# Mutating a minibinder against methylmalonyl-CoA epimerase

The target is methylmalonyl-CoA epimerase from unclassified candidate division Zixibacteria.

Target sequence: MIEKIAHIGIAVRDIEKHLSLYRDVMGMKVGERVKVPDQGVEVVFLETGDTKIELLQPLNEDANINKFLEKRGEGQHHICLEVDDIEAELRKLEENGIQLIDKKPRKGACGEMVAFLHPKSTGGVLIELEQKKK

Starting binder: GKEETLKKLEDAREMLQVMVDMVENGESPYEEYSEEEADEKYIFLASEFGMIDLFLVPVYGDADADDYEFFKGNVEKLIEALKAQ

The two are predicted to dock like this:
């Protein structure tokens, strides 16, 4: 079952410039900040009730997110939905003809199990599923 | 294993080079590889190596030769890193 929106990911060129808005003007609490070398990004979470905003910044010029930034500019990158049983949800999605990028869960930035849906099946929105921690 | 992964990476690199060449010549990137064939290779790169942004470029606009060259360069780095293991 889809439980909630876990986070909304926003691609940015410079986290600190955006914290001037989110933290300093809007007063959001800054949560975990994590480097994710495998994805070529550094991320910071901003807490908002039961969900989070995730700012994603490239770690270097080779990071794949640089191409997103070049072609689309800064902006909304992906939506993450928290699920109670990620393997069951992936099976259900596949049985209903939804294309998957990840047919099996893999470890995400913070060690949680995740999987991405194929944007062809979602109207061009990059959707990530994240396993609810017990 | 390692040999199978290297073969898939080399195949993806080769496809991306073809797409660079086709687009530089003013032709469709999908003349030599169908969208479905390309998609299979992109799924492999995204799922095994985290190259998820591959799926955000075709969705919002036409890729140009520089876009294909960028991703090809990153695949080449993956190949070199895997060979060094």
């Amino acid at each position: 079952m889809i439980e909630k929106i876990a986070h909304i990911g926003i691609a940015v060129r410079d986290i600190e410039k955006h914290l001037s808005l989110y933290r300093d003007v809007m007063g959001m609490k800054v949560g975990e900040r994590v480097k994710v070398p495998d994805q070529g990004v550094e991320v910071v979470f901003l807490e908002t009730g039961d969900t989070k905003i995730e700012l994603l910044q490239p770690l270097n010029e080779d990071a794949n997110i640089n191409k997103f930034l070049e072609k689309r500019g800064e902006g909304q990158h992906h939506i993450c939905l928290e699920v109670d049983d990620i393997e069951a949800e992936l099976r259900k999605l596949e049985e209903n003809g939804i294309q998957l990028i990840d047919k099996k869960p893999r470890k995400g930035a913070c060690g949680e199990m995740v999987a991405f849906l194929h944007p062809k099946s979602t109207g061009g929105v990059l959707i990530e599923l994240e396993q609810k921690k017990k | 294993g390692k040999e199978e992964t290297l073969k898939k990476l080399e195949d993806a690199r080769e496809m991306l080079q073809v797409m660079v060449d086709m687009v530089e010549n003013g032709e469709s990137p999908y003349e030599e590889y169908s969208e479905e064939e390309a998609d299979e290779k992109y799924i492999f790169l995204a799922s095994e190596f985290g190259m998820i942004d591959l799926f955000l470029v075709p969705v919002y606009g036409d890729a140009d030769a520089d876009d294909y060259e960028f991703f090809k360069g990153n695949v080449e780095k993956l190949i070199e890193a895997l060979k060094a293991q």

Nothing here is measured in a lab: every structure and every outcome is a computed prediction.

## 1. F55Y and L56M

Both mutations fall in binder helix 3, where F55 rests against target I101, H118 and P119, and L56 against target F68, H77 and L126. Predicted binding is essentially unchanged, so the starting binder remains the parent sequence. Y55 keeps the same partners, suggesting room for its hydroxyl, while M56 holds F68 and L126 but lets go of H77.

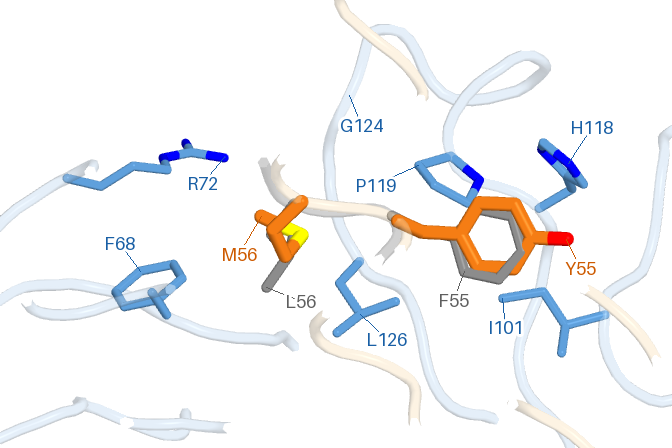
L56M and F55Y near target F68, I101, H118, P119 and L126, with old side chains gray, new ones orange and target residues blue. Each close-up shows one of several predicted models, with close polar atoms joined by dashes; the text counts only contacts that most of the models share.

## 2. V59S and Y60Q

Further along helix 3, V59 only grazes target P119 and G124, while Y60 lies against target R72. Computed binding stays about level, and the parent sequence is kept. Neither polar replacement makes a lasting contact, so this end of the helix seems to contribute little in the starting binder.

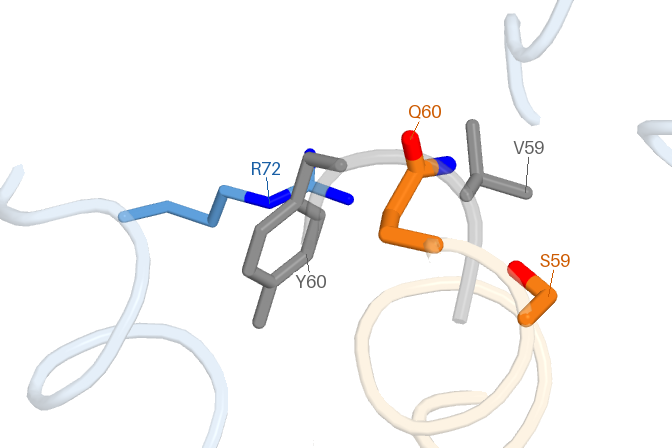
Y60Q and V59S beside target R72, with the old binder overlaid on the new pose.

## 3. F49L and Y60I

F49, in binder helix 2, brushes target D38, and Y60 leans on target R72. The design is inferior by the score and is dropped. L49 still brushes D38, but I60 has no stable partner. Binder D53 also loses its hydrogen bond to the target I65 backbone, and binder D67 its packing against target K71. Since Q60 gives up R72 without a penalty, that contact alone is an unlikely explanation.

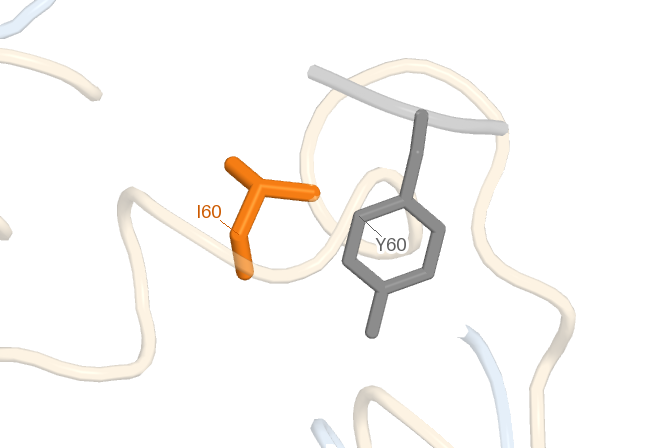
Y60I, with the old binder overlaid on the new pose and no target residue near enough to draw.

## 4. L56M and A81K

L56 sits against target F68, H77 and L126, whereas A81, in binder helix 4, has no regular partner. Predicted binding is improved, and this design becomes the parent sequence.

M56 contacts target F68, R72 and L126, and its backbone hydrogen-bonds to R72. Binder Y60 now packs against target G124 and hydrogen-bonds to its backbone. K81 only skims target D38. Flexible methionine may help helix 3 settle, and lysine may add weak charge attraction, but L56M brings no gain alongside F55Y, so the credit stays with the pair.

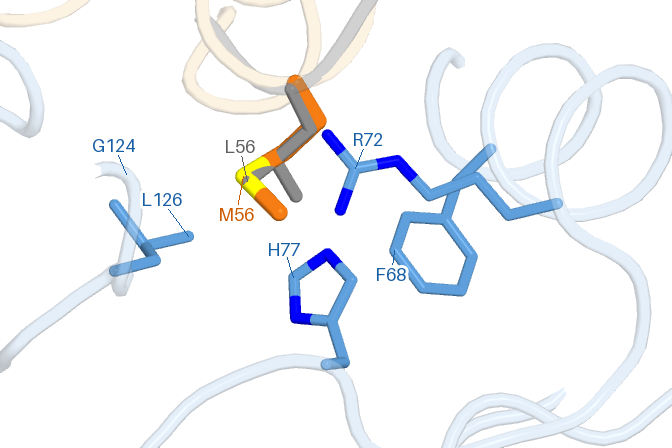
L56M among target F68, R72, H77, G124 and L126.

## 5. D53E and N74D

D53, in helix 3, nestles against target N64 and I65, hydrogen-bonding to the I65 backbone and to target H77. N74, in helix 4, hydrogen-bonds to target N64 and the backbone of target D62. Computed binding goes down sharply, and both mutations are discarded.

The longer E53 retains its packing and the H77 bond but loses the backbone bond. D74 loses its hydrogen bonds, plausibly because aspartate lacks asparagine's donor group and brings negative charge near target D62. Binder M51 and F71 also leave target N64.

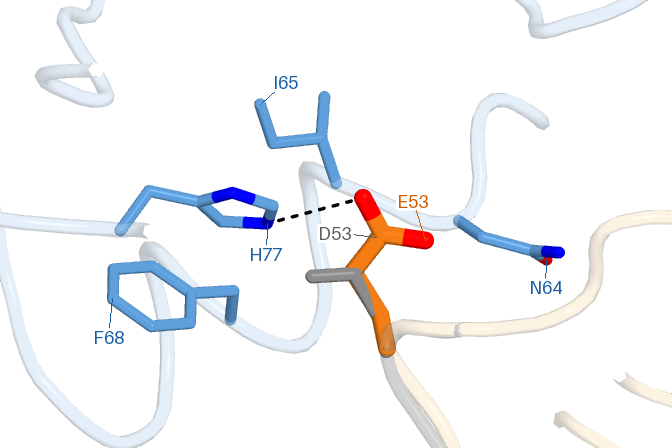
D53E with target N64, I65, F68 and H77.

## 6. D53T and D64W

Binder D53 engages target N64, I65 and H77, and binder D64, in the loop after helix 3, forms a salt bridge with target K71. The result is a large predicted loss, leaving the parent sequence in place. The model finds no reliable binding arrangement, so new contacts cannot be read. Both mutations remove negative charge facing a lysine-rich part of the target, which may contribute.

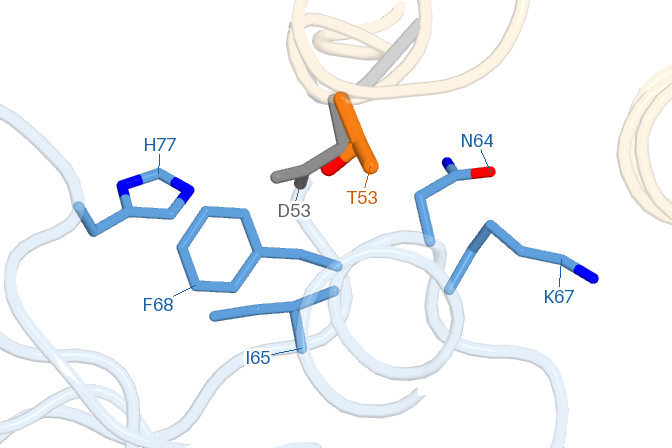
D53T shown with target N64, I65, K67, F68 and H77.

## 7. D11E, E24K, L54A and F55L

D11 and E24 in helix 1 and L54 in helix 3 have no consistent target contacts, while F55 lies on target I101, H118 and P119. This design is superior by the score, and all four mutations enter the parent sequence.

L55 keeps the partners of F55, A54 lightly touches target N64, and E11 and K24 remain off the interface. Binder I43, M56 and V59 pick up packing against target I101, H77 and H118, respectively. Binder M51 and F70 lose target N64, and D53 loses its backbone bond to target I65. Smaller side chains may let helix 3 seat differently, though no single mutation is isolated.

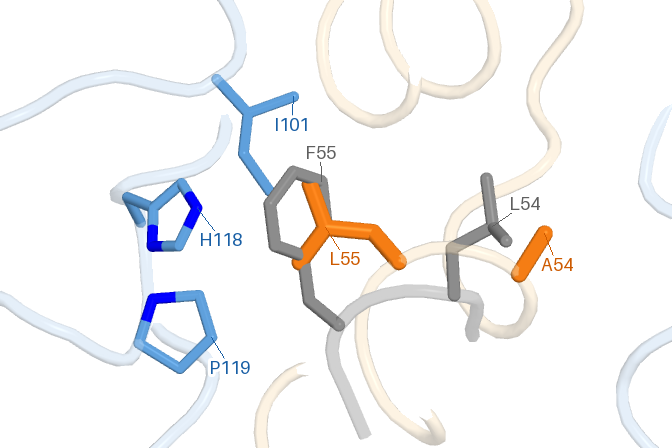
F55L and L54A next to target I101, H118 and P119.

## 8. I52W, Y60R, F70A and F71L

In helix 3, I52 fits against target I101, F116 and L126, and Y60 contacts target R72 and G124. In helix 4, F70 covers target D62, A63 and K67, and F71 covers target N64 and K67. Predicted binding is greatly reduced, and the design is set aside.

No dependable pose emerges. Tryptophan could crowd the hydrophobic patch, arginine could repel R72, and the smaller helix 4 residues offer less packing surface, but these effects cannot be separated.

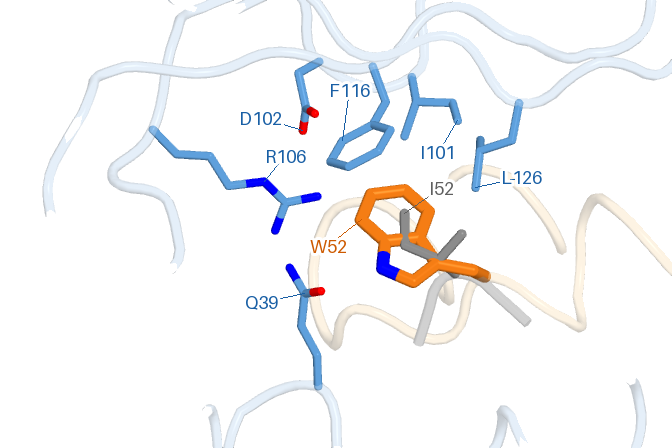
I52W amid target Q39, I101, D102, R106, F116 and L126.

## 9. M22L and P58L

Neither M22 in helix 1 nor P58 in helix 3 holds a contact with the target. Computed binding hardly moves, so neither mutation is kept. Both leucines also stay off the interface. Binder I52 loses target I101 and binder M56 loses target F68 and H77, while binder M56 and Y60 gain target P119 and binder M51 regains target N64. Some reshuffling of packing appears to be tolerated.

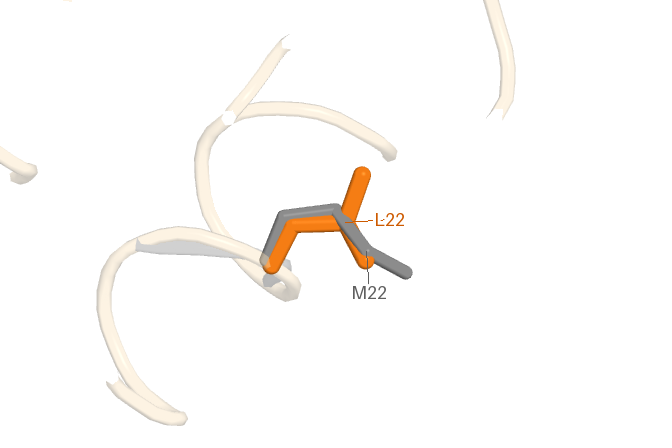
M22L, with no target residue close enough to show.

## 10. D53I and D67E

Binder D53 touches target N64 and I65 and hydrogen-bonds to target H77. Binder D67, in helix 4, forms salt bridges with target K67 and K71, close to the like-charged target E70. The design is far inferior by the score and goes no further. Its placement on the target is too uncertain to interpret. An isoleucine side chain cannot hydrogen-bond to H77, and the longer glutamate might fit the lysines less well.

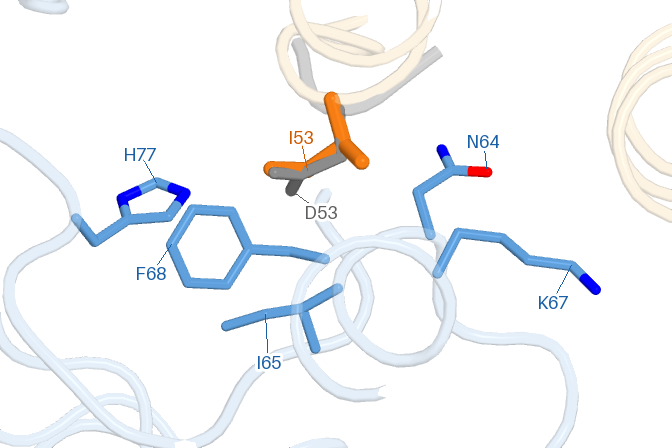
D53I shown with target N64, I65, K67, F68 and H77.

## 11. D39V, A54M, D62E and D66N

D39, in helix 2, hydrogen-bonds to target Q99 and H118 and pairs with target K120, while A54 just reaches target N64. Binder loop residue D62 lies against target K71 and forms a salt bridge with target R72, and D66 in helix 4 forms one with target K67. Computed binding falls steeply, and the parent sequence stands.

V39 merely grazes Q99, N66 merely grazes K67, and M54 and E62 have no stable partners. The loss of these polar links is the likely cause. E62 keeps its charge but not its salt bridge, hinting that geometry matters too.

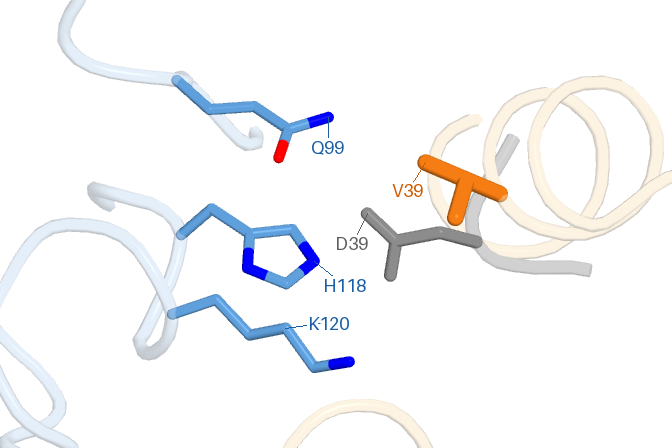
D39V near target Q99, H118 and K120.

## 12. D62I and F70V

Binder D62 engages target K71 and R72, and binder F70 spreads over target D62, A63 and K67. A heavy predicted loss follows, so the pair is rejected. The model cannot place this binder with confidence. Isoleucine has no charge to offer R72, and valine is probably too small to cover the same surface as the ring.

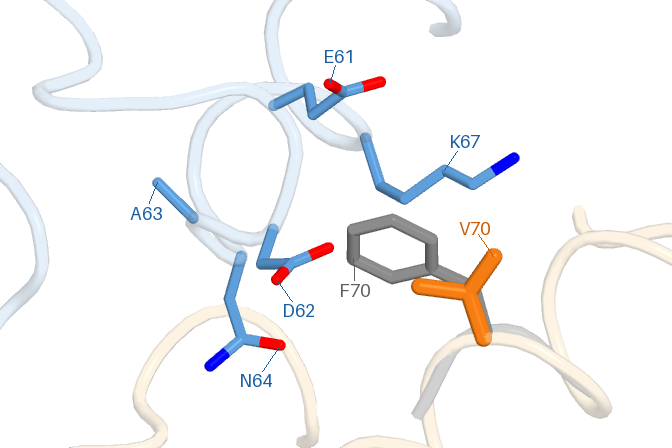
F70V with target E61, D62, A63, N64 and K67, the variant overlaid on the earlier design's pose.

## 13. D53E and D62P

Binder D53 contacts target N64, I65 and H77, while binder D62 contacts target K71 and R72. Predicted binding is reduced, and the parent sequence is retained.

E53 preserves the contacts of D53, but P62 only brushes K71 and cannot form the R72 salt bridge. Binder L55 also slips off target P119. The missing salt bridge or a stiffer loop could explain the drop, although E53 is not cleared, since design 5 also contains it and loses.

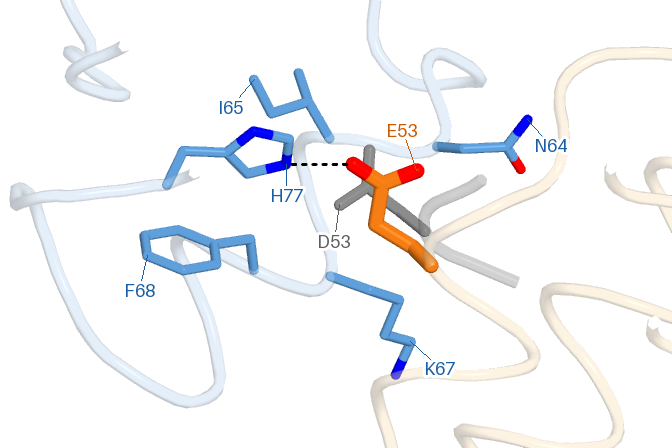
D53E alongside target N64, I65, K67, F68 and H77.

## 14. I52V and N74H

I52 rests on target I101, F116 and L126, and N74 hydrogen-bonds to target N64 and the target D62 backbone. Computed binding goes down a long way, and neither mutation is adopted.

V52 no longer reaches I101, and H74 keeps the N64 bond but not the backbone one. Binder M56 and V59 lose target H77 and H118, respectively. Design 9 tolerates losing the I101 contact, so the missing hydrogen bond or a less filled hydrophobic patch may matter more.

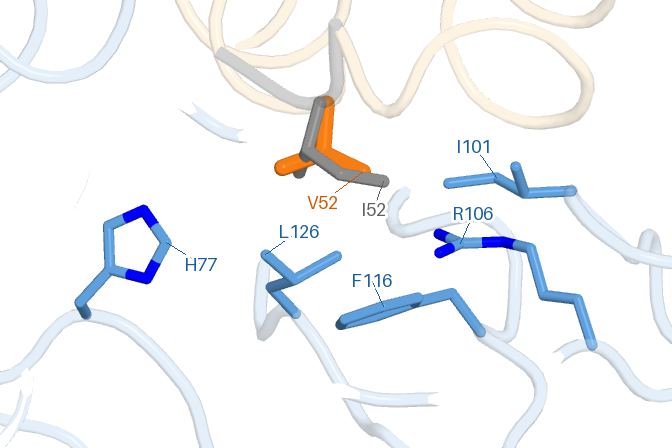
I52V among target H77, I101, R106, F116 and L126.

## 15. I43L and F70Y

I43, in helix 2, sits against target I101 and H118, and F70 against target D62, A63 and K67. The predicted loss is large, and the parent sequence carries on. With no trustworthy pose, contacts cannot explain why such conservative mutations cost so much. One or both sites may be sensitive to exact side-chain shape.

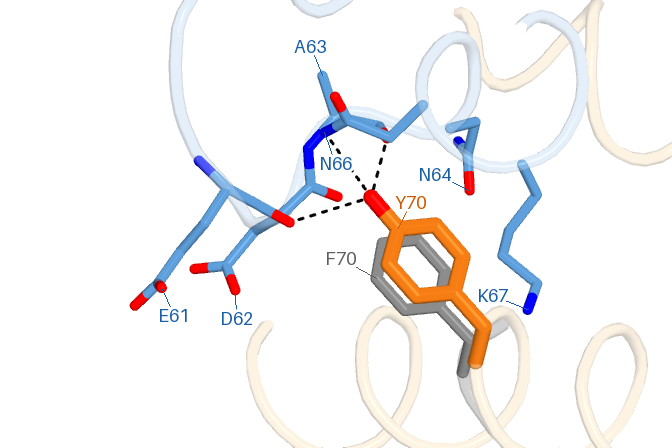
F70Y shown with target E61, D62, A63, N64, N66 and K67.

## 16. K41Y and M51F

K41, in helix 2, has no persistent target contact, and M51, in the loop before helix 3, only skims target N64. The pair gives a predicted gain and joins the parent sequence. Y41 stays off the interface and F51 still only skims N64, while binder Y60 gains packing against target P119. The contacts say little about why, though the new rings might steady the binder's own fold.

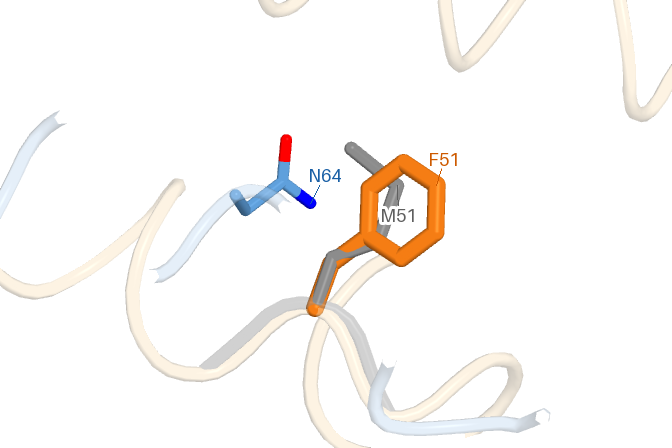
M51F beside target N64.

## What the predictions favor

Design 16 is the best overall, carrying D11E, E24K, K41Y, M51F, L54A, F55L, L56M and A81K. Its modelled interface is confident, and its predicted binding is far better than that of the starting binder.

Final binder: GKEETLKKLEEAREMLQVMVDMVKNGESPYEEYSEEEADEYYIFLASEFGFIDALMVPVYGDADADDYEFFKGNVEKLIEKLKAQ

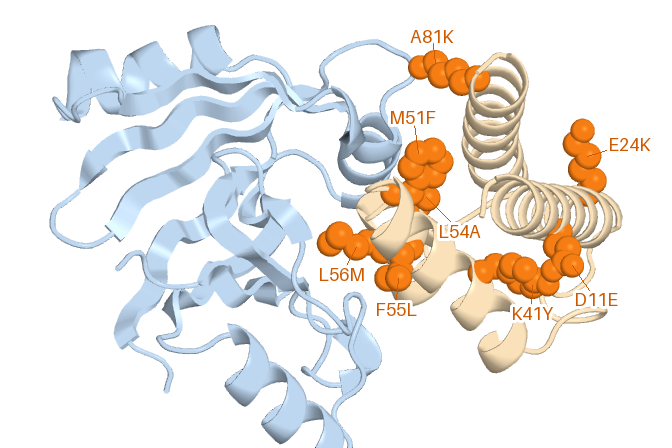
The whole final complex, with the target pale blue, the binder pale orange and side chains that differ from the start as orange spheres.

Every design changes several residues, so preferences at single positions are inferences. The predictions favor a hydrophobic core: binder I43, I52, L55 and M56 covering target I101, F116, H118, P119, L126 and F68. Positions 55 and 56 accept more than one large side chain, and Y60 adds packing and a backbone bond at target G124. On helix 4, phenylalanines at 70 and 71 suit the surface from target D62 to K67.

Around this core, the predictions favor short polar side chains. Binder D39 bonds to target Q99 and H118, D53 to target H77, and N74 to target N64 and the target D62 backbone. Binder D62, D64, D66 and D67 complement target K67, K71 and R72.

Avoid removing or lengthening those aspartates, replacing N74, or reshaping I43, I52, F70 and F71, since every design that does so shows a predicted loss, even with conservative substitutions. The predicted gains come from keeping these anchors while adjusting positions 55 and 56 and residues at or beyond the edge of the interface.